Editing a nanobody against an FHA domain-containing protein

The target is an FHA domain-containing protein from an Armatimonadota bacterium.

Target sequence: MRNDPSDPKRRQELEDTQLLRRALSGEAARQTQAQWATQCTVEVYDVEGNLLEMRTVPAEGLTIGRAADRDLRLPDRTVSRQHARIERVDGRYYLDDTGSLNDTLIDGEPVRGRAQLYDGATLTVGLHQLRITVR

Starting nanobody, numbered sequentially along the chain: QVQLQESGGGLVQAGGSLRLSCAASGSLSSDSRMGWYRQAPGKLRELVAAITSSGGTNYADSVKGRFTISRDNAKNTVYLQMNSLKAEDTAVYYCNARQRVDDYMYLYWGQGTQVTVSS

Co-folded model of the target and the binder:
């Protein structure tokens, strides 16, 4: 896979960022802010569209499921006991479906493998909807 | 495995009517529930109406009196008659079916059909 600098930004860096770099030539820098997320917030909605709670994804990640030991517990039979998880890796947030019966959807599409979360995404977990803010 | 196919969407003027259909292929249990959800851009998907195989119905408050859900068990098809349509009814309408198996509720979704209400 390639990471092309027509977005020279890109990412380079990841590691770094540049930040500092911006007084710089017209080509690279701390867009780190666009690539390097510092917070992920989850708004949890019921089937009627009522906001049930808001959570910030902690550094160790957020497990989602019907089981009582999940960080975000959704006690609905359309939700698997160990349904999904959100984790932070290298400054980005990812969603992983951990073997759910009814899939986990991002904006209507089933998650395959580990998928990067983006600002404004809506997850579907059973009959619940989770609105994601990444900044 | 159950597959759902919606039809009947389209463009309609405010005050008009549309009838949506959703045919299910595959086996739904006798205690299954079918229904319709809708989603407008930037909004969450919301329940519109649901019906059990025995004919019990449930409607969102925003559509009561204007929409009627019905079910033909022989054709395994659910219908949504939408009358007195308003601009805020504009959305993609999704057929849904659910049935309980042991400790789980299986969910099935159609691909969606667009309804656009012009003013």

All structures and outcomes here are model predictions, and none has been checked by experiment.

Round 1. Problem: Binder L107, in CDR3, rests against target T78, N102, G126 and L127, with a backbone hydrogen bond to N102. How does L107Q fare against the starting design, the first incumbent? Solution: The calculation strongly disfavors it and cannot place the binder reliably. A polar amide probably makes a poor replacement for leucine beside target L127.

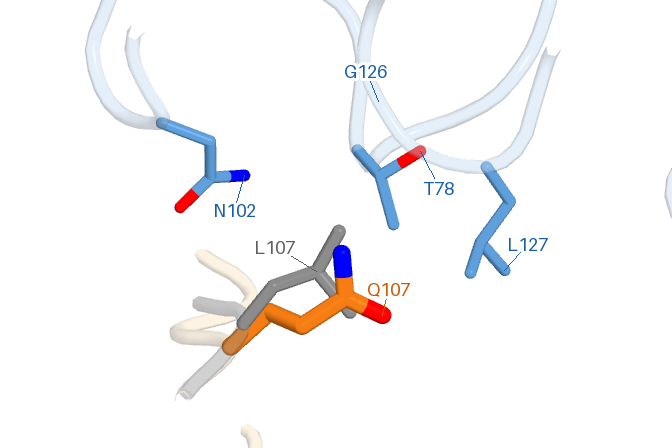
L107Q overlaid on the earlier pose near target T78, N102, G126 and L127, with the old side chain gray, the new one orange and target residues blue. Here and below, any dashes link polar atoms that lie close in one sampled model; a bond that most other predictions lack is treated as absent in the text.

Round 2. Problem: In CDR3, binder R100 lies near the like-charged target R77, and binder Y104 touches target L101. What does R100Y+Y104H do? Solution: The calculation rates it about level, so the incumbent stays. Y100 lies against target R77, H104 still touches L101, and binder Y37 gains contact with target V47. However, binder D103 loses its salt bridge to target R66, and binder M105 its backbone hydrogen bond to R77. Gains and losses may cancel.

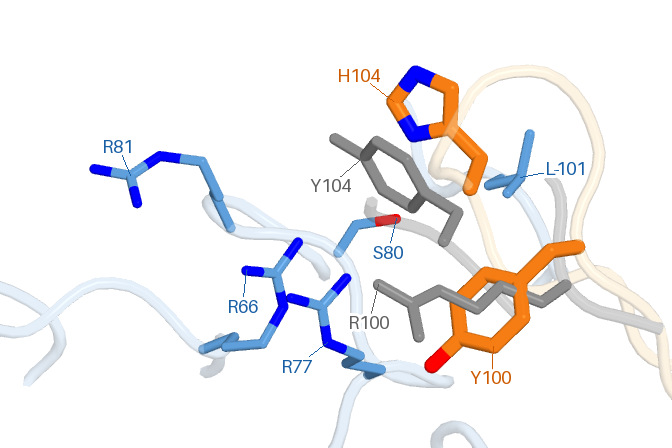
R100Y+Y104H with target R66, R77, S80, R81 and L101.

Round 3. Problem: Binder N58, in CDR2, has no persistent contact with the target. Does N58T matter? Solution: It is favored by the calculation and becomes the incumbent. T58 makes no lasting contact either, so the contacts do not explain the gain.

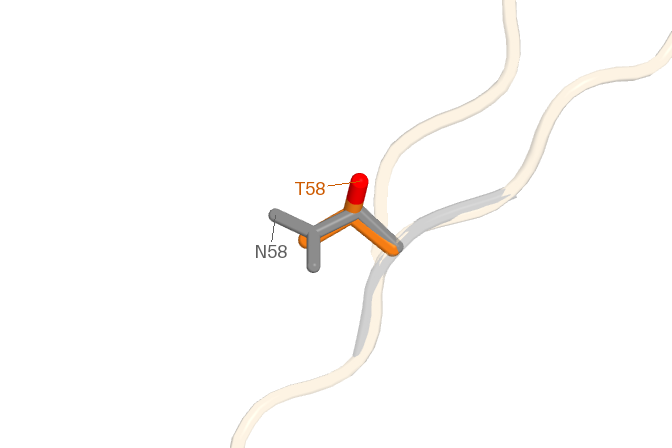
N58T, with the old binder overlaid on the new pose and no target residue near enough to draw.

Round 4. Problem: Binder Y106, in CDR3, leans on target L101. What follows from Y106P? Solution: This edit is heavily disfavored, and no dependable binding mode emerges. Proline restricts the backbone, which may distort a stretch where both neighbors, binder M105 and L107, hydrogen-bond to target N102.

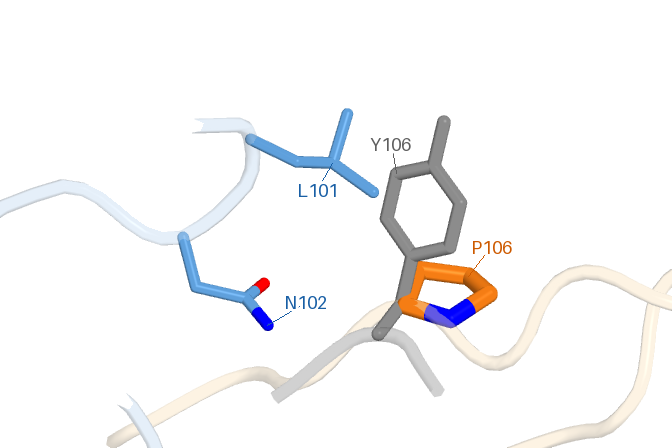
Y106P overlaid on the earlier pose, with target L101 and N102.

Round 5. Problem: In the incumbent, binder D103 in CDR3 makes a backbone hydrogen bond to target R77. How does D103K compare? Solution: The calculation disfavors it by a wide margin, leaving the binder's position uncertain. Lysine brings positive charge toward target R66, R77 and R81, so repulsion is a likely contributor.

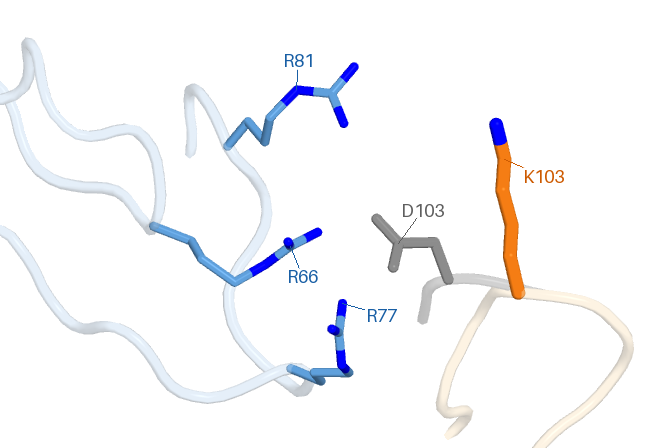
D103K overlaid on the earlier pose, with target R66, R77 and R81.

Round 6. Problem: Binder L107 still meets target T78, N102, G126 and L127. What does L107Q do now that T58 is present? Solution: Again it is strongly disfavored, with no reliable placement. The CDR2 edit does not appear to ease the need for leucine here.

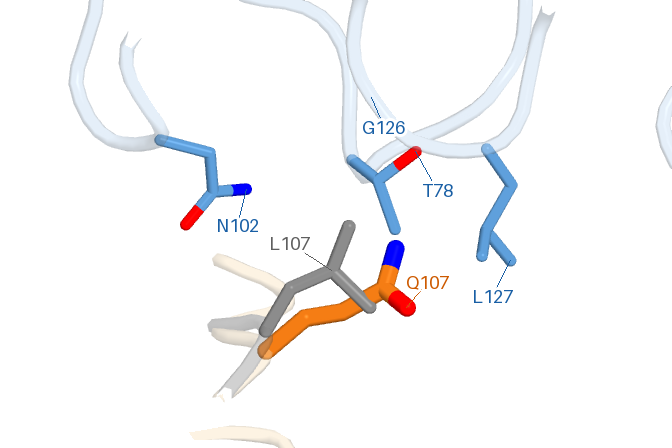
L107Q overlaid on the earlier pose, with target T78, N102, G126 and L127.

Round 7. Problem: Binder L107 sets a branched, nonpolar side chain against the same four target residues. How does L107M, nonpolar and unbranched, compare? Solution: The calculation sharply disfavors it and settles on no trustworthy arrangement. Hydrophobicity alone seems insufficient, and leucine's shape probably matters too.

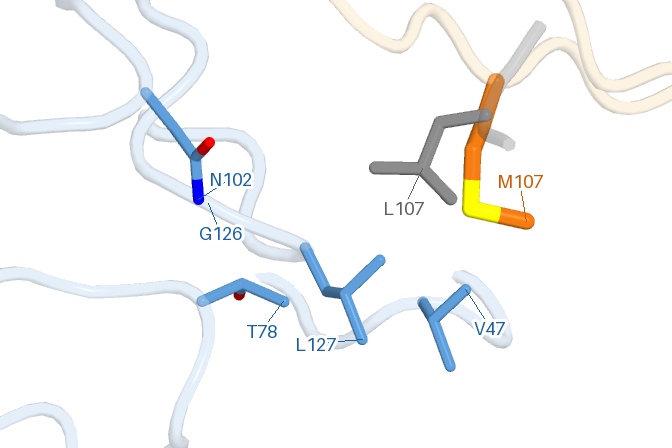
L107M with target V47, T78, N102, G126 and L127.

Round 8. Problem: Binder D103 has its backbone hydrogen bond to target R77. What happens with D103E, the same charge on a longer side chain? Solution: It is disfavored, though less severely than lysine. E103 keeps the bond, but the binder shifts and its M105 loses the backbone pairing with target R77. The extra methylene may push the loop out of alignment.

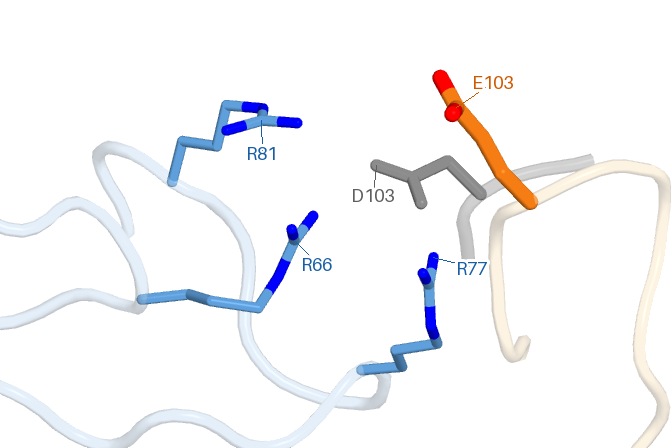
D103E with target R66, R77 and R81.

Round 9. Problem: Binder Y104 now touches both S80 and L101 on the target. What is the effect of Y104W? Solution: The edit is strongly disfavored by the calculation, and the docking becomes uncertain. Tryptophan's double ring may be too bulky for this spot.

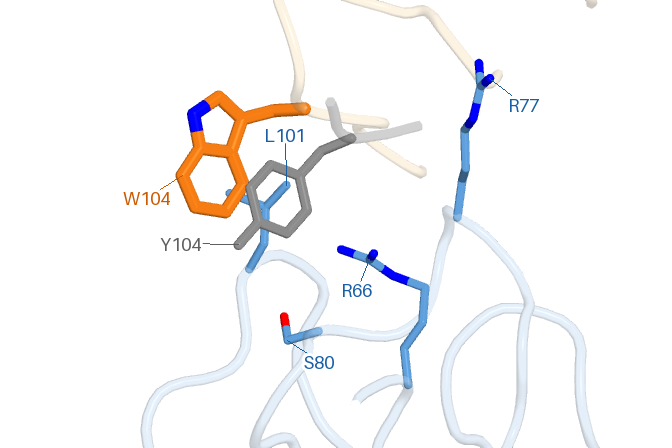
Y104W with target R66, R77, S80 and L101.

Round 10. Problem: Binder D103 hydrogen-bonds to target R77, while binder Y104 lies against target S80 and L101. How does D103R+Y104T fare? Solution: The pair is disfavored. The binder docks differently, with R103 only grazing target R114 and T104 meeting target Y94, R114 and A115. Charge reversal may drive the loop from its arginine-rich site, though the two edits cannot be separated.

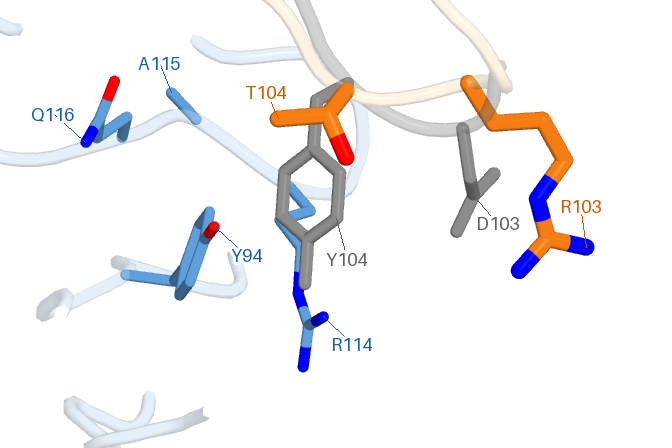
D103R+Y104T with target Y94, R114, A115 and Q116, the old binder overlaid on the new pose.

Round 11. Problem: Binder D103 is still hydrogen-bonded to target R77. What does D103N, similar in size but uncharged, do? Solution: The calculation heavily disfavors it and yields no dependable complex. Since the shape hardly changes, the negative charge itself is probably needed among the target's arginines.

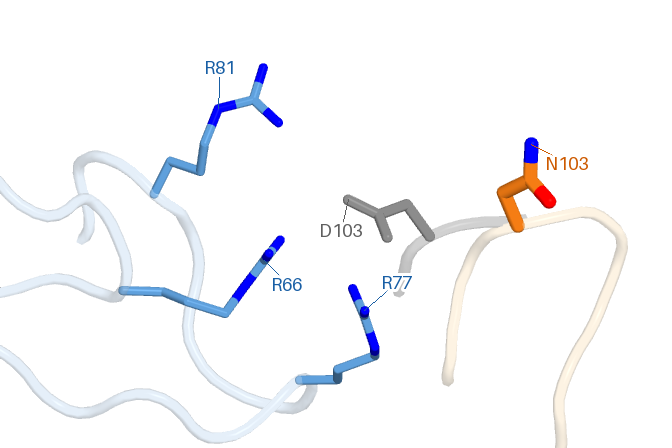
D103N overlaid on the earlier pose, with target R66, R77 and R81.

Round 12. Problem: Binder M105, in CDR3, touches target R77 and T78 and makes backbone hydrogen bonds with R77 and N102. Binder L107 meets target T78, N102, G126 and L127. What comes of M105E+L107K? Solution: It is strongly disfavored, and the binder cannot be positioned with confidence. Charges may be costly at these close-fitting positions. Other edits of L107 do as badly alone, so this says little about E105.

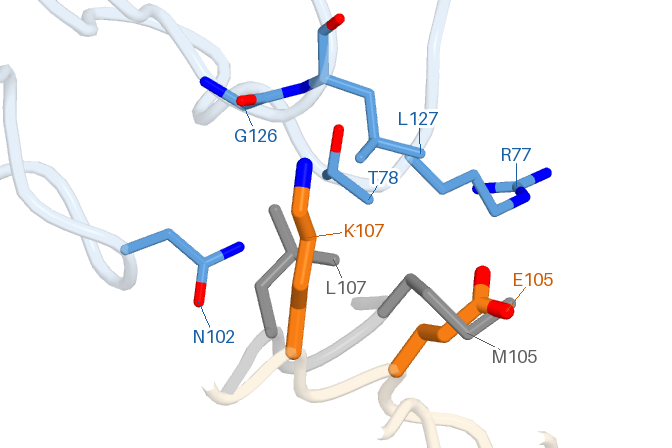
M105E+L107K overlaid on the earlier pose, with target R77, T78, N102, G126 and L127.

Round 13. Problem: Binder Y104 touches target S80 and L101, and binder M105 lies along target R77 and T78, with backbone bonds to R77 and N102. How does Y104Q+M105Y compare? Solution: The calculation favors the pair, which joins T58 in a new incumbent. Q104 keeps both contacts and adds a hydrogen bond to target S80, while Y105 retains methionine's interactions. The binder shifts, bringing its framework residues Y37 and W109 against target L127. The added bond and broader contact plausibly help, but neither edit can be credited alone.

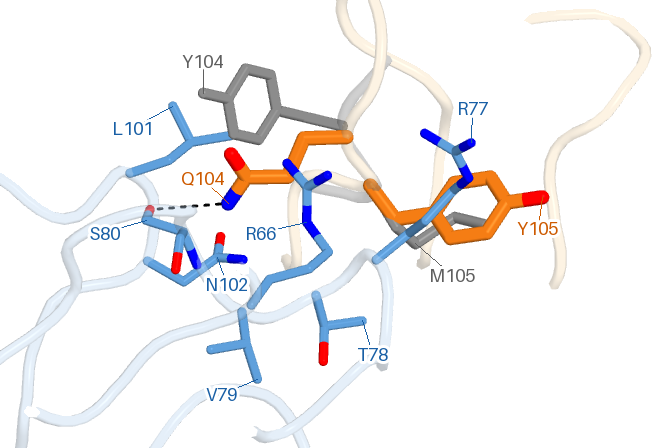
Y104Q+M105Y with target R66, R77, T78, V79, S80, L101 and N102.

Round 14. Problem: Binder D103 now forms a salt bridge with target R66 as well as its backbone hydrogen bond to R77. What does D103L do? Solution: It is disfavored by a large margin, with no reliable docking. Leucine cannot form the salt bridge and probably suits these charged surroundings poorly.

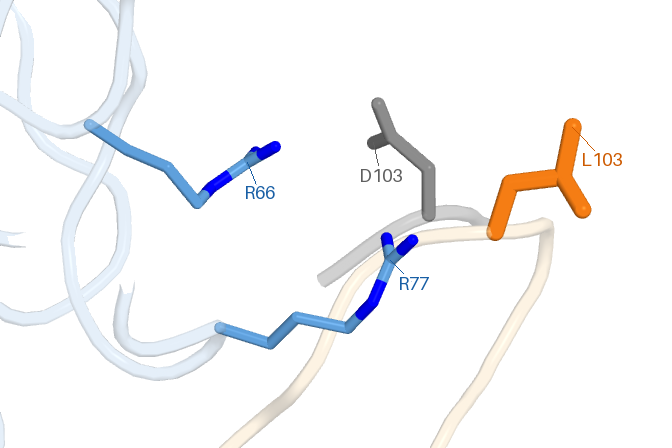
D103L overlaid on the earlier pose, with target R66 and R77.

Round 15. Problem: Binder Y105 touches target R77 and T78, with backbone bonds to R77 and N102, and binder L107 keeps its usual four partners. How does Y105M+L107A fare? Solution: The calculation strongly disfavors it, and the binding mode is unresolved. Methionine served at 105 in earlier incumbents, so the likelier cause is the gap alanine would leave at 107, although neither edit is tested alone here.

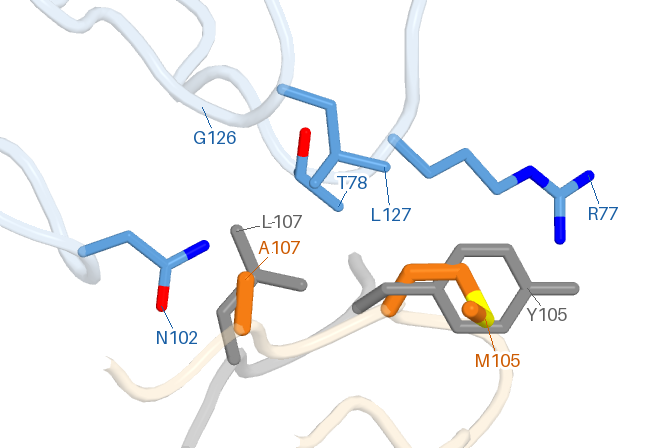
Y105M+L107A with target R77, T78, N102, G126 and L127.

Round 16. Problem: Binder Y106 still rests on target L101. What is the effect of Y106R? Solution: It is strongly favored by the calculation and becomes the incumbent. R106 also touches target L101, presumably through the nonpolar stem of its side chain. The ring appears dispensable, but this unchanged contact does not explain so large a gain.

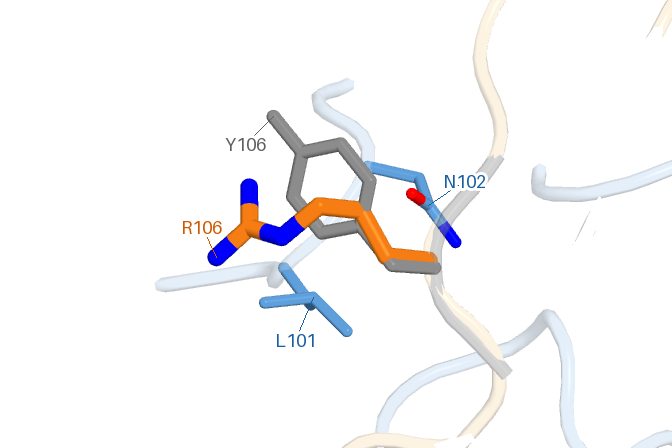
Y106R with target L101 and N102.

Round 17. Problem: Binder L107 sits against target T78, N102, G126 and L127, with its backbone bond to N102. How does L107F compare? Solution: The calculation sharply disfavors it and finds no convincing placement. The rigid ring is probably too large, further suggesting that this site selects for shape.

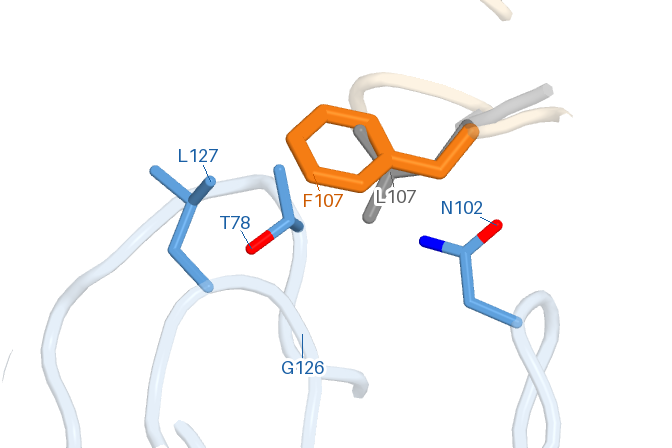
L107F with target T78, N102, G126 and L127.

The best design overall comes from round 16 and carries N58T+Y104Q+M105Y+Y106R. The calculation strongly favors it over the start and predicts its interface with confidence.

Final sequence: QVQLQESGGGLVQAGGSLRLSCAASGSLSSDSRMGWYRQAPGKLRELVAAITSSGGTTYADSVKGRFTISRDNAKNTVYLQMNSLKAEDTAVYYCNARQRVDDQYRLYWGQGTQVTVSS

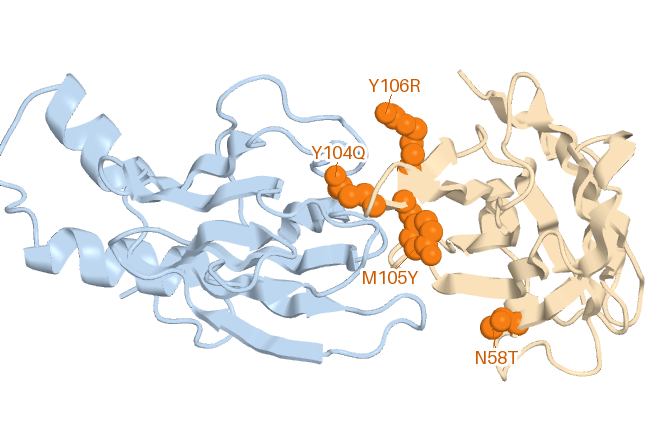
The whole final complex, with the target pale blue, the binder pale orange and side chains that differ from the start as orange spheres.

The predictions favor a binder whose CDR3 positions 103 to 107 lie along the target's loops, held by backbone hydrogen bonds to target R77 and N102. The framework supports them: binder Y37 and W109 cover target L127, binder Y37 and L47 meet target V47, binder L44 touches target Y45, Q129 and R131, and binder R45 makes a backbone hydrogen bond to Q129.

Two binder positions look especially strict. Position 103 calls for aspartate, which in the final model forms salt bridges with target R66 and R81; neutral, positive and longer acidic replacements are all disfavored. Position 107 calls for leucine against target T78, N102, G126 and L127; glutamine, methionine and phenylalanine are each disfavored, as are pairs containing lysine or alanine.

Between them there is more freedom. The predictions favor glutamine at 104, hydrogen-bonded to target S80, together with tyrosine at 105 against target R77 and T78. They also favor arginine at 106 against target L101 and, away from the interface, threonine at 58. They argue against tryptophan at 104 and proline at 106.